Designing a nanobody against a small, highly charged iron-sulfur protein

The target is the CDGSH iron-sulfur domain-containing protein from Halobacteria, and its family holds an iron-sulfur cluster with three cysteines and one histidine. The site in question is awkward for a binder: acidic and basic side chains crowd together along loops and a short helix, with only small nonpolar patches between them. A binder has to answer each charge with its opposite, fill the small patches and satisfy exposed backbone. The binder here is a nanobody, whose three variable loops, CDR1 to CDR3, do most of the touching.

Structures and outcomes alike are computed, not measured: a model builds each interface, and predicted affinity comes from scoring it. Each mutant is made from the reference, the best design so far, and replaces it only if predicted affinity rises. Numbering simply counts along each chain, with no antibody scheme.

Target sequence: MARLVRHDATGPRKLEEDDIDSEKGNVAICQCGLAETYPFCDGTHRTTRDERADELYVYETDEDDVRARRVVEDVVCSDE
Starting nanobody: QVQLVESGGGLVQPGGSLRLSCAASRSLSIFIYLGWYRQAPGKERESVASHDSSGRLYYADSVKGRFTISRDNAKNTVYLQMNSLKPEDTAVYYCTTEEYGYYRDSWGQGTQVTVSS

Computed backbone of the complex, before any changes:
């Protein structure tokens, strides 16, 4: 399984002790790339659990906040 | 370890309503995901409704406009209000949660909902 994700950040996110919620006792890092609270997990990874291993996906949200998943068939690159 | 206990199932006529409850043994604030699944005999479990920590709601197409997920944080309880029930809603309904920071779901034992005339 694979997915295309847009990242706008050009630097790291520093984590400190106060990023750990005392009630939760941990901090979870998004590994699916889709969290709205990236780099922190918000449960969006659950939408990736039924991905096929041999497919490349892209996730889109339209203006009605409806999440759509598509299979990428090809990637076309251009020169800069 | 999280324990989940569902209740509120039963026999109801088509067009009727039921409210399912899911009592959690922990504060609801520790969950990244709260949801309801159902399983009819001979079928796979399917997601019915859910609420994630970003506030995003999900409803299966077959229940949109008829079912509403909600929660009461003071009672550590998740609800599923089911209106306009149809025979195809007949299933065992399960409450499920994912705890923040743990990559593992917890499940209740289920409550039977039967919609029949």
């Amino acid at each position: 399984m694979a997915r295309l994700v847009r990242h706008d950040a050009t630097g790291p996110r520093k984590l400190e002790e106060d990023d750990i919620d005392s009630e939760k006792g941990n901090v979870a890092i998004c590994q699916c790339g889709l969290a709205e609270t990236y780099p922190f997990c918000d449960g969006t990874h659950r939408t990736t659990r039924d991905e096929r291993a041999d497919e490349l996906y892209v996730y889109e949200t339209d203006e009605d906040d409806v999440r759509a998943r598509r299979v990428v068939e090809d990637v076309v690159c251009s020169d800069e | 370890q999280v324990q989940l206990v569902e209740s509120g199932g039963g026999l109801v006529q088509p067009g009727g309503s039921l409210r399912l409850s899911c009592a959690a043994s922990r504060s609801l604030s520790i969950f990244i995901y709260l949801g309801w699944y159902r399983q009819a005999p001979g079928k796979e479990r399917e997601s019915v409704a859910s609420h994630d920590s970003s506030g995003r709601l999900y409803y299966a197409d077959s229940v949109k406009g008829r079912f509403t997920i909600s929660r009461d944080n003071a009672k550590n309880t998740v609800y599923l209000q089911m209106n306009s029930l149809k025979p195809e809603d007949t299933a065992v309904y399960y409450c499920t949660t994912e705890e923040y920071g743990y990559y593992r779901d917890s499940w209740g034992q289920g409550t039977q909902v039967t919609v029949s005339s």

The starting nanobody has no placement on the target that can be trusted. What happens with p.Ile32Leu/p.Asp52Leu/p.Tyr58Gly/p.Glu102Tyr read in reverse at the last position, that is p.Tyr102Glu, covering CDR1, CDR2 and CDR3? In full, the mutant is p.Ile32Leu/p.Asp52Leu/p.Tyr58Gly/p.Tyr102Glu. Predicted affinity rises sharply, and this mutant becomes the reference. A confident interface now appears, with Leu32 against the target's Cys41 and Asp42, and Leu52 against Gly43, Thr44 and Val66. Gly58 only brushes the target, and Glu102 has no lasting contact. Leucine probably suits the small nonpolar patch better than a charged aspartate does, though the four swaps are not separated.

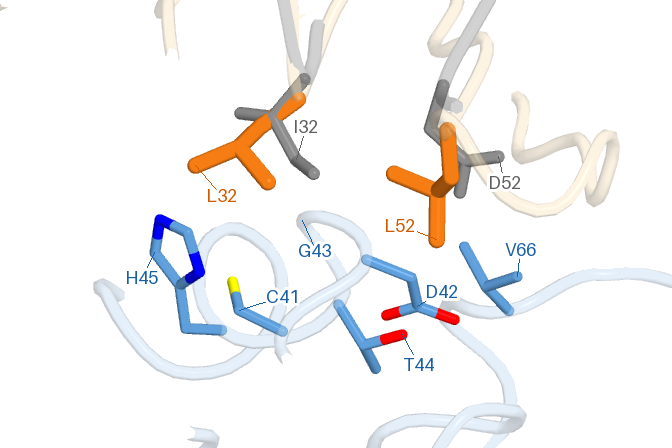
Close-up of p.Ile32Leu and p.Asp52Leu near the target's Cys41, Asp42, Gly43, Thr44 and Val66, with the old side chains gray, the new ones orange and the target's residues blue. Throughout, dashed lines are the polar contacts of just the one model drawn; the discussion ignores those that don't recur across predictions.

Can the tip of CDR3 take more polar side chains, as in p.Tyr100Arg/p.Gly101Asn? Predicted affinity rises again, and both swaps are carried forward. Tyr100 lay against the target's Lys24 and Ala28, and its backbone bonded to Asn26; Arg100 merely grazes Ala28 and Cys41. Asn101 gains far more than Gly101 had: it rests on Asp21 and Lys24 and hydrogen-bonds to Asn26 through both backbone and side chain. Nearby, Glu102 now forms a salt bridge with Lys24. The likely reason is that asparagine brings a polar side chain to a polar spot, where glycine has none.

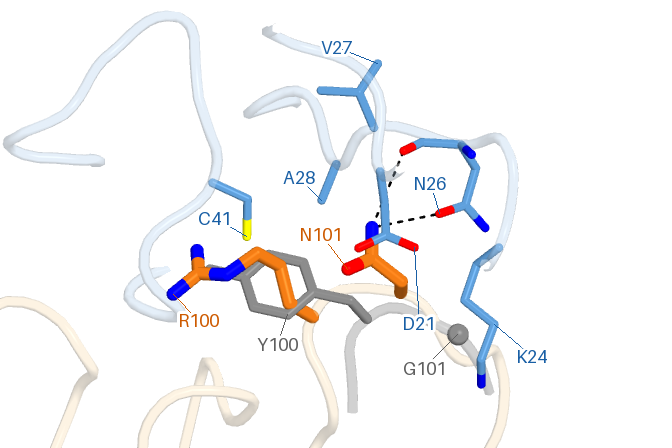
Close-up of p.Tyr100Arg and p.Gly101Asn near the target's Asp21, Lys24, Asn26 and Ala28.

Do other nonpolar shapes serve as well, in p.Leu32Val/p.Tyr33Val/p.Leu52Phe/p.Asn101Pro? Predicted affinity falls steeply, so the reference stays. The mutant has no trustworthy placement, which leaves no new contacts to read. At stake in the reference are Leu32 on Cys41 and Asp42, Tyr33 on Arg46, Leu52 in its small patch, and Asn101 at Asn26. Proline cannot replace asparagine's polar side chain, which may be part of the loss, but the swaps came together.

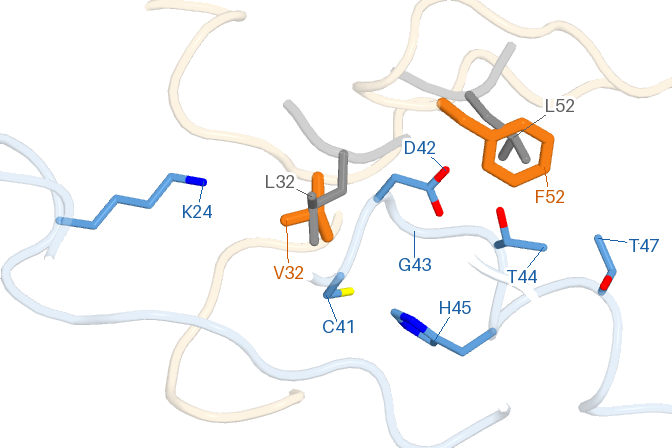
Close-up of p.Leu32Val and p.Leu52Phe near the target's Cys41, Asp42, Gly43 and Thr44.

What do two large aromatics do in p.Ser50Tyr/p.Asp105Trp, one in CDR2 and one in CDR3? The mutant loses heavily in predicted affinity, and the reference is kept. Ser50 only grazed the target's Arg67, while Tyr50 lies on Thr47 and Val66. Asp105 held salt bridges to Arg46 and Arg49; Trp105 still covers both arginines, but without a charge. Bonds from Tyr37, Leu57 and Tyr59 also disappear. Losing the negative charge between two arginines is a plausible cause.

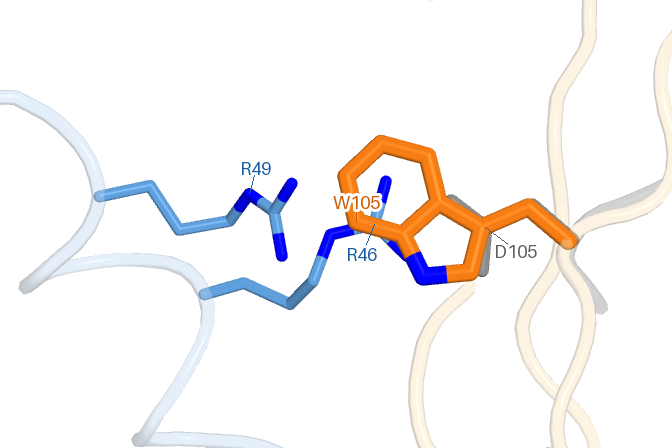
Close-up of p.Asp105Trp near the target's Arg46 and Arg49.

How does p.Ser53Lys/p.Glu102Trp fare, with a positive charge entering CDR2 and a negative one leaving CDR3? Predicted affinity drops by a wide margin, and neither swap is kept. Ser53's side chain bonded to the backbone of the target's Asp42, whereas Lys53 just touches that residue. Glu102 gives up its salt bridge with Lys24, and Trp102 finds no lasting partner. The side-chain bonds of Asn101 and Tyr103 to Asn26 go too. Tryptophan has no charge to offer Lys24, which probably matters.

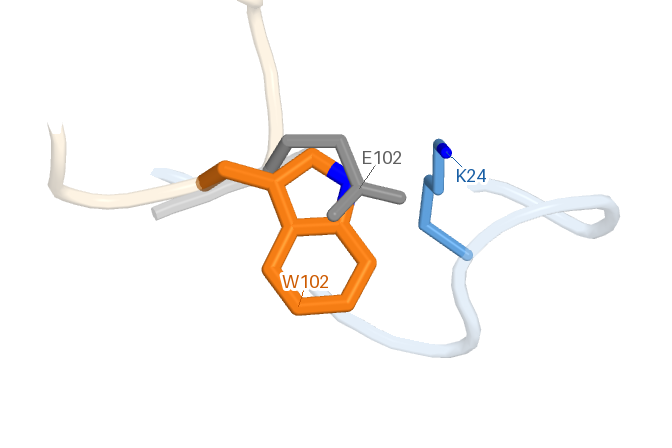
Close-up of p.Glu102Trp near the target's Lys24.

Does CDR2 do better with p.Ser54Asn/p.Arg56Gly, which removes a long charged side chain? Predicted affinity increases, and this mutant is the new reference. Ser54 had slight contact with the target's Glu36 and Asp42; Asn54 settles against both and hydrogen-bonds to Asp42 and Thr44. Arg56 had a salt bridge with Glu36, a bond to the backbone of Glu63 and contact with Val66, of which Gly56 retains only a light touch on Val66. Asparagine's larger polar side chain may account for the new bonds. The contacts do not explain why giving up Arg56 costs so little, and the swaps are not separated.

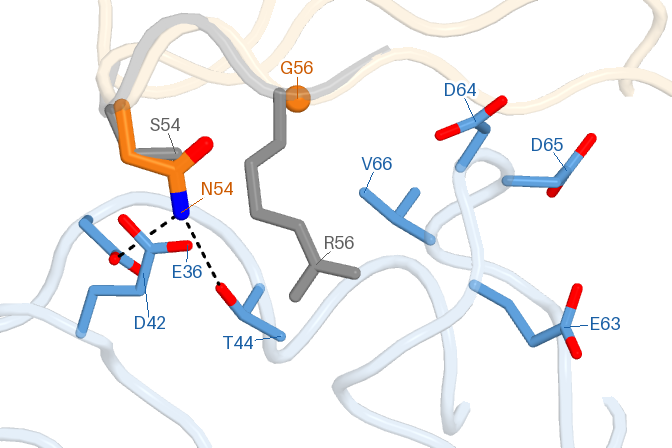
Close-up of p.Ser54Asn and p.Arg56Gly near the target's Glu36, Asp42, Thr44, Glu63 and Val66.

Is negative charge alone enough at the start of CDR3, as p.Thr96Glu/p.Glu98Asp asks? Predicted affinity decreases greatly, and the reference stands. In it, Thr96 is at the edge of the target's Arg46, while Glu98 hydrogen-bonds to His45 and forms salt bridges with Arg46 and Arg49. The mutant's placement is uncertain, so its contacts are unknown. Aspartate keeps the charge but is shorter, and may not reach the same partners.

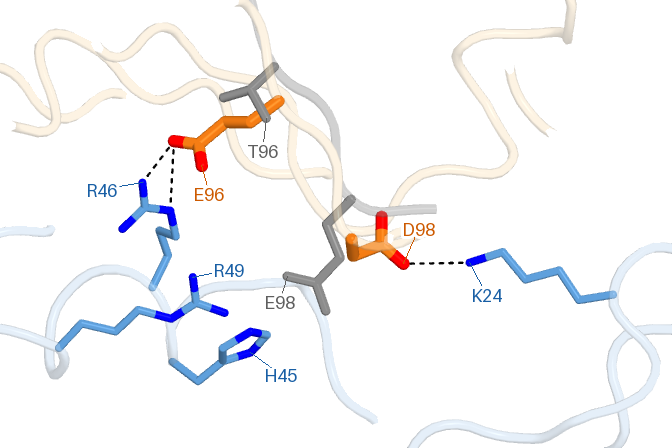
Close-up of p.Thr96Glu and p.Glu98Asp near the target's His45, Arg46 and Arg49.

Would more bulk help in p.Gly56Met/p.Leu57Ile/p.Gly58Lys/p.Asn101Phe? No: predicted affinity falls a long way, and all four swaps are dropped. Met56 leans on the target's Arg67, but Ile57 loses the backbone pairing that Leu57 had with Val66, and Lys58 trades light contact at Asp65, Val66 and Arg67 for a touch on Thr47. Phe101 spreads over Asp21, Lys24, Asn26 and Val27 and keeps its backbone bond to Asn26, yet loses the side-chain one. Ser47 and Ser50 also lose their bonds to Arg67. Phenylalanine cannot make asparagine's polar bond, a likely part of the fall.

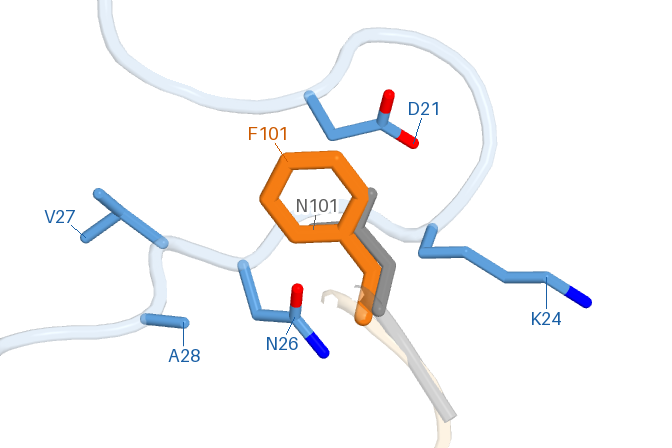
Close-up of p.Asn101Phe near the target's Asp21, Lys24, Asn26 and Val27.

What if two polar CDR2 residues turn aliphatic, as in p.Ser50Val/p.Tyr59Ile? Predicted affinity is much lower, and the reference is unchanged. Ser50 hydrogen-bonds to the target's Arg67 in this reference; Val50 only skims Val66. Ile59 keeps the backbone bond to Asp65 and adds one to Arg67, so backbone bonding there does not explain the loss. Asn54 also loses its bond to Thr44. Valine's side chain cannot hydrogen-bond to Arg67, which may contribute.

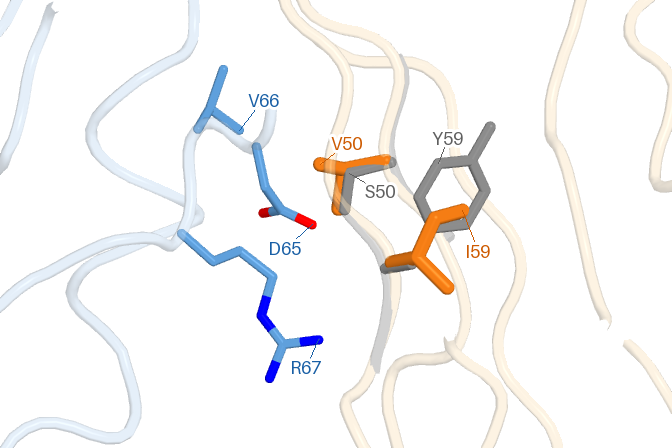
Close-up of p.Ser50Val and p.Tyr59Ile near the target's Asp65, Val66 and Arg67.

Can tyrosine work at position 50 with a different partner, in p.Ser50Tyr/p.Tyr103Asn? The mutant again shows a large fall in predicted affinity and is set aside. Tyr50 lies on the target's Val66 instead of bonding to Arg67, and Leu52 loses its contact with Thr44 and Val66. In CDR3, Tyr103 gives up its hydrogen bond to Asn26, and Asn103 has no lasting contact. The large Tyr50 may be crowding Leu52 out of its patch.

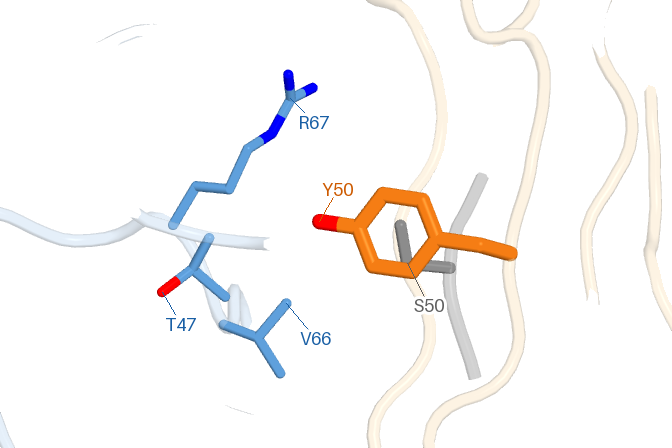
Close-up of p.Ser50Tyr near the target's Thr47, Val66 and Arg67.

How much do side chains matter where the backbone does the bonding, as p.Ser53Phe/p.Leu57Met/p.Tyr59Leu/p.Tyr103Lys tests? Predicted affinity falls severely, and the reference holds. Met57 and Leu59 keep the backbone bonds to the target's Val66 and Asp65. Phe53, however, rests on Asp42 without the two bonds Ser53 made there, and Lys103 loses the bond to Asn26. New contacts from Lys64 to Asp65 and from Asn101 to Asn26 do not make up for it. Phenylalanine's nonpolar side chain cannot replace serine's polar bond, a probable factor.

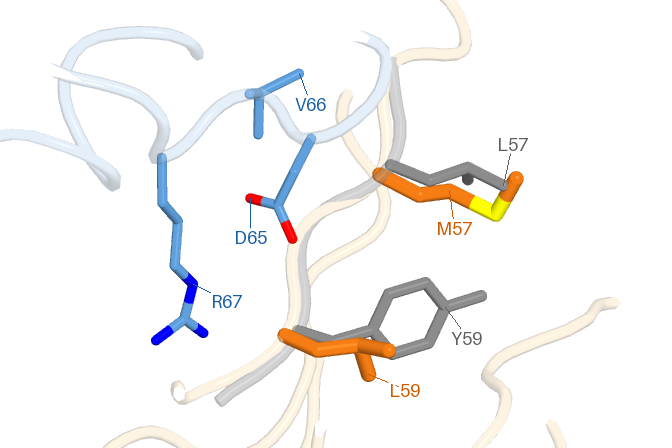
Close-up of p.Leu57Met and p.Tyr59Leu near the target's Asp65, Val66 and Arg67.

What becomes of p.Ser53His/p.Gly58Asp/p.Glu98Tyr/p.Asn101His, which alters CDR2 and CDR3 together? Predicted affinity plunges, and nothing is carried forward. No reliable placement remains. The reference relies on Ser53 at Asp42, Glu98 at His45, Arg46 and Arg49, and Asn101 at Asp21, Lys24 and Asn26, with Gly58 just in touch. Tyrosine lacks the charge that Glu98 offers the two arginines, which may weigh heavily here.

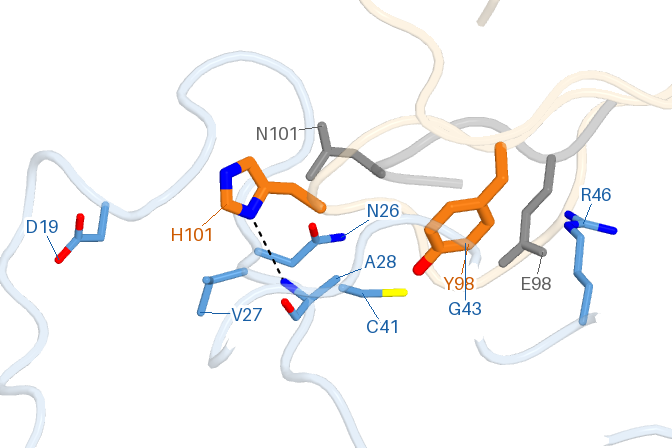
Close-up of p.Glu98Tyr and p.Asn101His near the target's Asn26, Val27, Ala28 and Arg46.

Does CDR1 tolerate a positive charge, in p.Tyr33Arg/p.Ser50Pro? Predicted affinity decreases strongly, and the reference remains. Tyr33 lies against the target's Arg46 and Ser50 bonds to Arg67; the mutant has no dependable placement to compare. Arginine lacks the aromatic ring that covers Arg46, and it brings a like charge close by, a likely handicap.

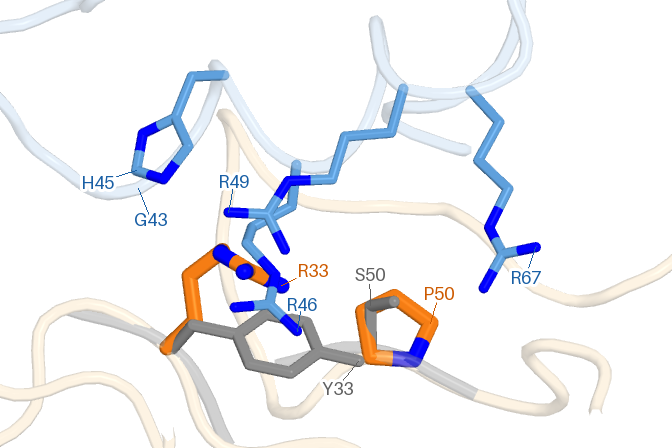
Close-up of p.Tyr33Arg and p.Ser50Pro, laid onto the earlier design's pose, near the target's Arg46, Arg49 and Arg67.

What if two positions return to their starting residues, in p.Leu32Ile/p.Tyr33Met/p.Gly58Tyr/p.Asn101Pro? Predicted affinity falls far below the reference, which is retained. Confidence in the placement is lost again, and with it any view of how Ile32, Met33, Tyr58 or Pro101 would sit. The reference contacts at risk are Leu32 on Cys41 and Asp42, Tyr33 on Arg46, and Asn101 around Asn26. Methionine has no aromatic ring for Arg46, one possible cause among four swaps.

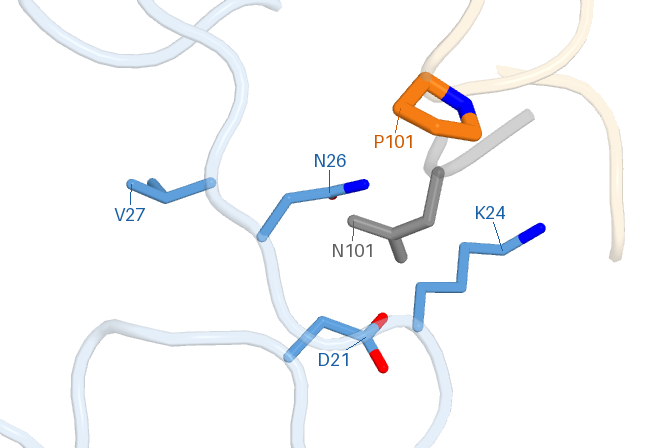
Close-up of p.Asn101Pro near the target's Asp21, Lys24, Asn26 and Val27.

Might a negative charge facing Arg46 do better, in p.Tyr33Asp/p.Gly58Trp? Predicted affinity drops sharply here too, and the reference is kept. Opposite charge looks attractive on paper, but the mutant has no trustworthy placement. Aspartate is small and lacks Tyr33's ring, while tryptophan puts great bulk where Gly58 only skims the target's Asp65, Val66 and Arg67. Either could be responsible.

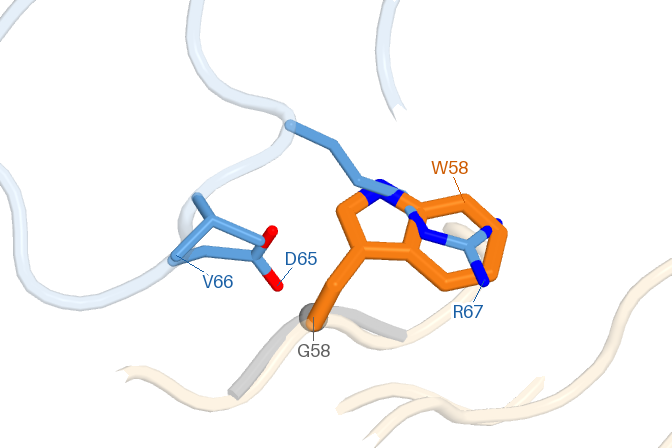
Close-up of p.Gly58Trp, laid onto the earlier design's pose, near the target's Asp65, Val66 and Arg67.

Are close chemical relatives safer, as in p.Leu57Val/p.Gly58Met/p.Asn101Gln/p.Asp105Glu? They are not: predicted affinity is greatly reduced, and the swaps are discarded. The whole binder shifts on the target. Val57 pairs with Arg67 instead of Val66, and Met58 gains contact with Thr47, Tyr59, Arg67 and Arg69. Gln101 bonds to Lys24 but no longer to Asn26, and Glu105 keeps its salt bridge with Arg49 but not with Arg46. Ser47 and Ser50 lose Arg67. The added length of glutamine and glutamate may disturb a close fit.

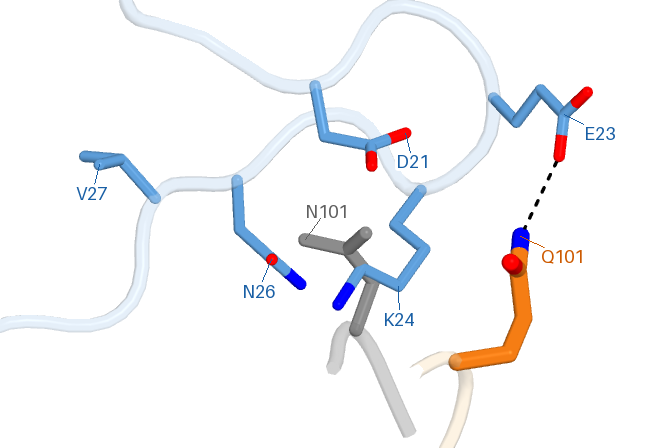
Close-up of p.Asn101Gln near the target's Asp21, Lys24, Asn26 and Val27.

And what of p.Leu57Tyr/p.Tyr103Val, which moves an aromatic from CDR3 to CDR2? Predicted affinity falls by a large amount, and the reference survives. Tyr57 keeps the backbone pairing with the target's Val66, so that bond does not explain the result. Val103 loses Tyr103's hydrogen bond to Asn26, although Asn101 now leans on Asn26. Valine's side chain cannot form such a bond, which probably accounts for some of the loss.

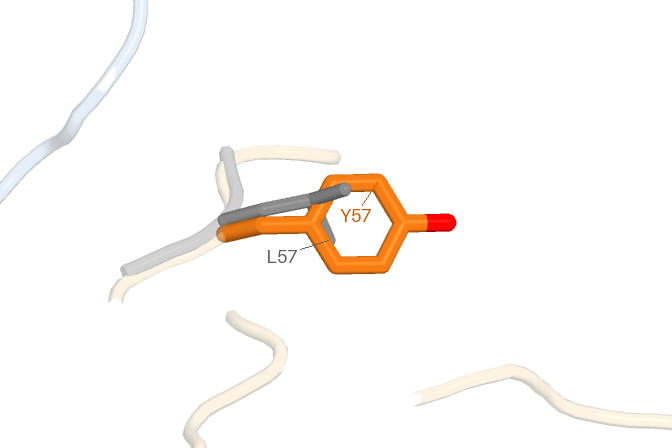
Close-up of p.Leu57Tyr, with no target residue close enough to be drawn.

That is the last mutant. The overall best is the reference set by p.Ser54Asn/p.Arg56Gly, which also carries Leu32, Leu52, Gly58, Arg100, Asn101 and Glu102. Its predicted affinity is far above that of the starting nanobody.

Final nanobody: QVQLVESGGGLVQPGGSLRLSCAASRSLSIFLYLGWYRQAPGKERESVASHLSNGGLGYADSVKGRFTISRDNAKNTVYLQMNSLKPEDTAVYYCTTEERNEYRDSWGQGTQVTVSS

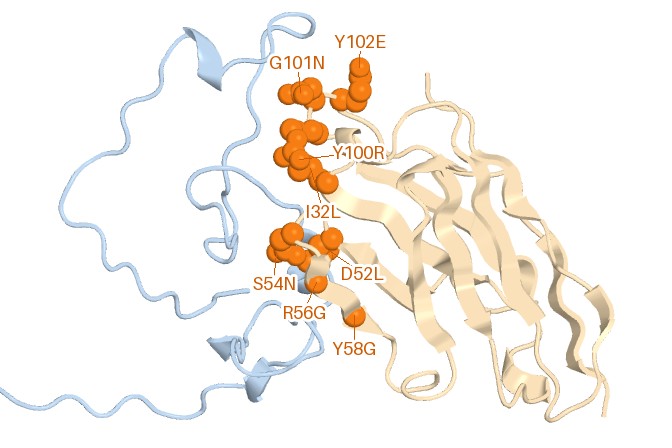
The whole final complex, with the target pale blue, the binder pale orange and the side chains that differ from the start as orange spheres.

What does this target want from a binder? The predictions favor negative charge in CDR3 against its basic residues: Glu98 and Asp105 for Arg46 and Arg49, and Glu102 for Lys24. Length seems to matter as well as charge, since mutants with Asp98 or Glu105 fall. Around Asn26 they favor Asn101 and Tyr103; proline, phenylalanine, histidine and glutamine at 101, and asparagine, lysine and valine at 103, all appear in losing mutants.

In CDR1 and CDR2, the predictions favor leucine at 32 and 52 for the small patch from Cys41 to Thr44 and Val66, and an aromatic Tyr33 over Arg46. Small polar side chains suit the rest: Ser50 for Arg67, Ser53 for Asp42, and Asn54 for Asp42 and Thr44. Leu57 and Tyr59 bond through their backbones, yet changing their side chains still goes with losses. Glycine at 56 and 58 belongs to the best design, and every bulkier replacement tried there from a later reference loses.

Best avoided, on these predictions, are bulk at 50, 53 and 58, uncharged side chains at 98, 102 and 105, and proline at 101. One doubt runs through all of this: every mutant combines several swaps, so no single position is proven to cause a rise or a fall. Testing swaps one at a time would show which lessons hold.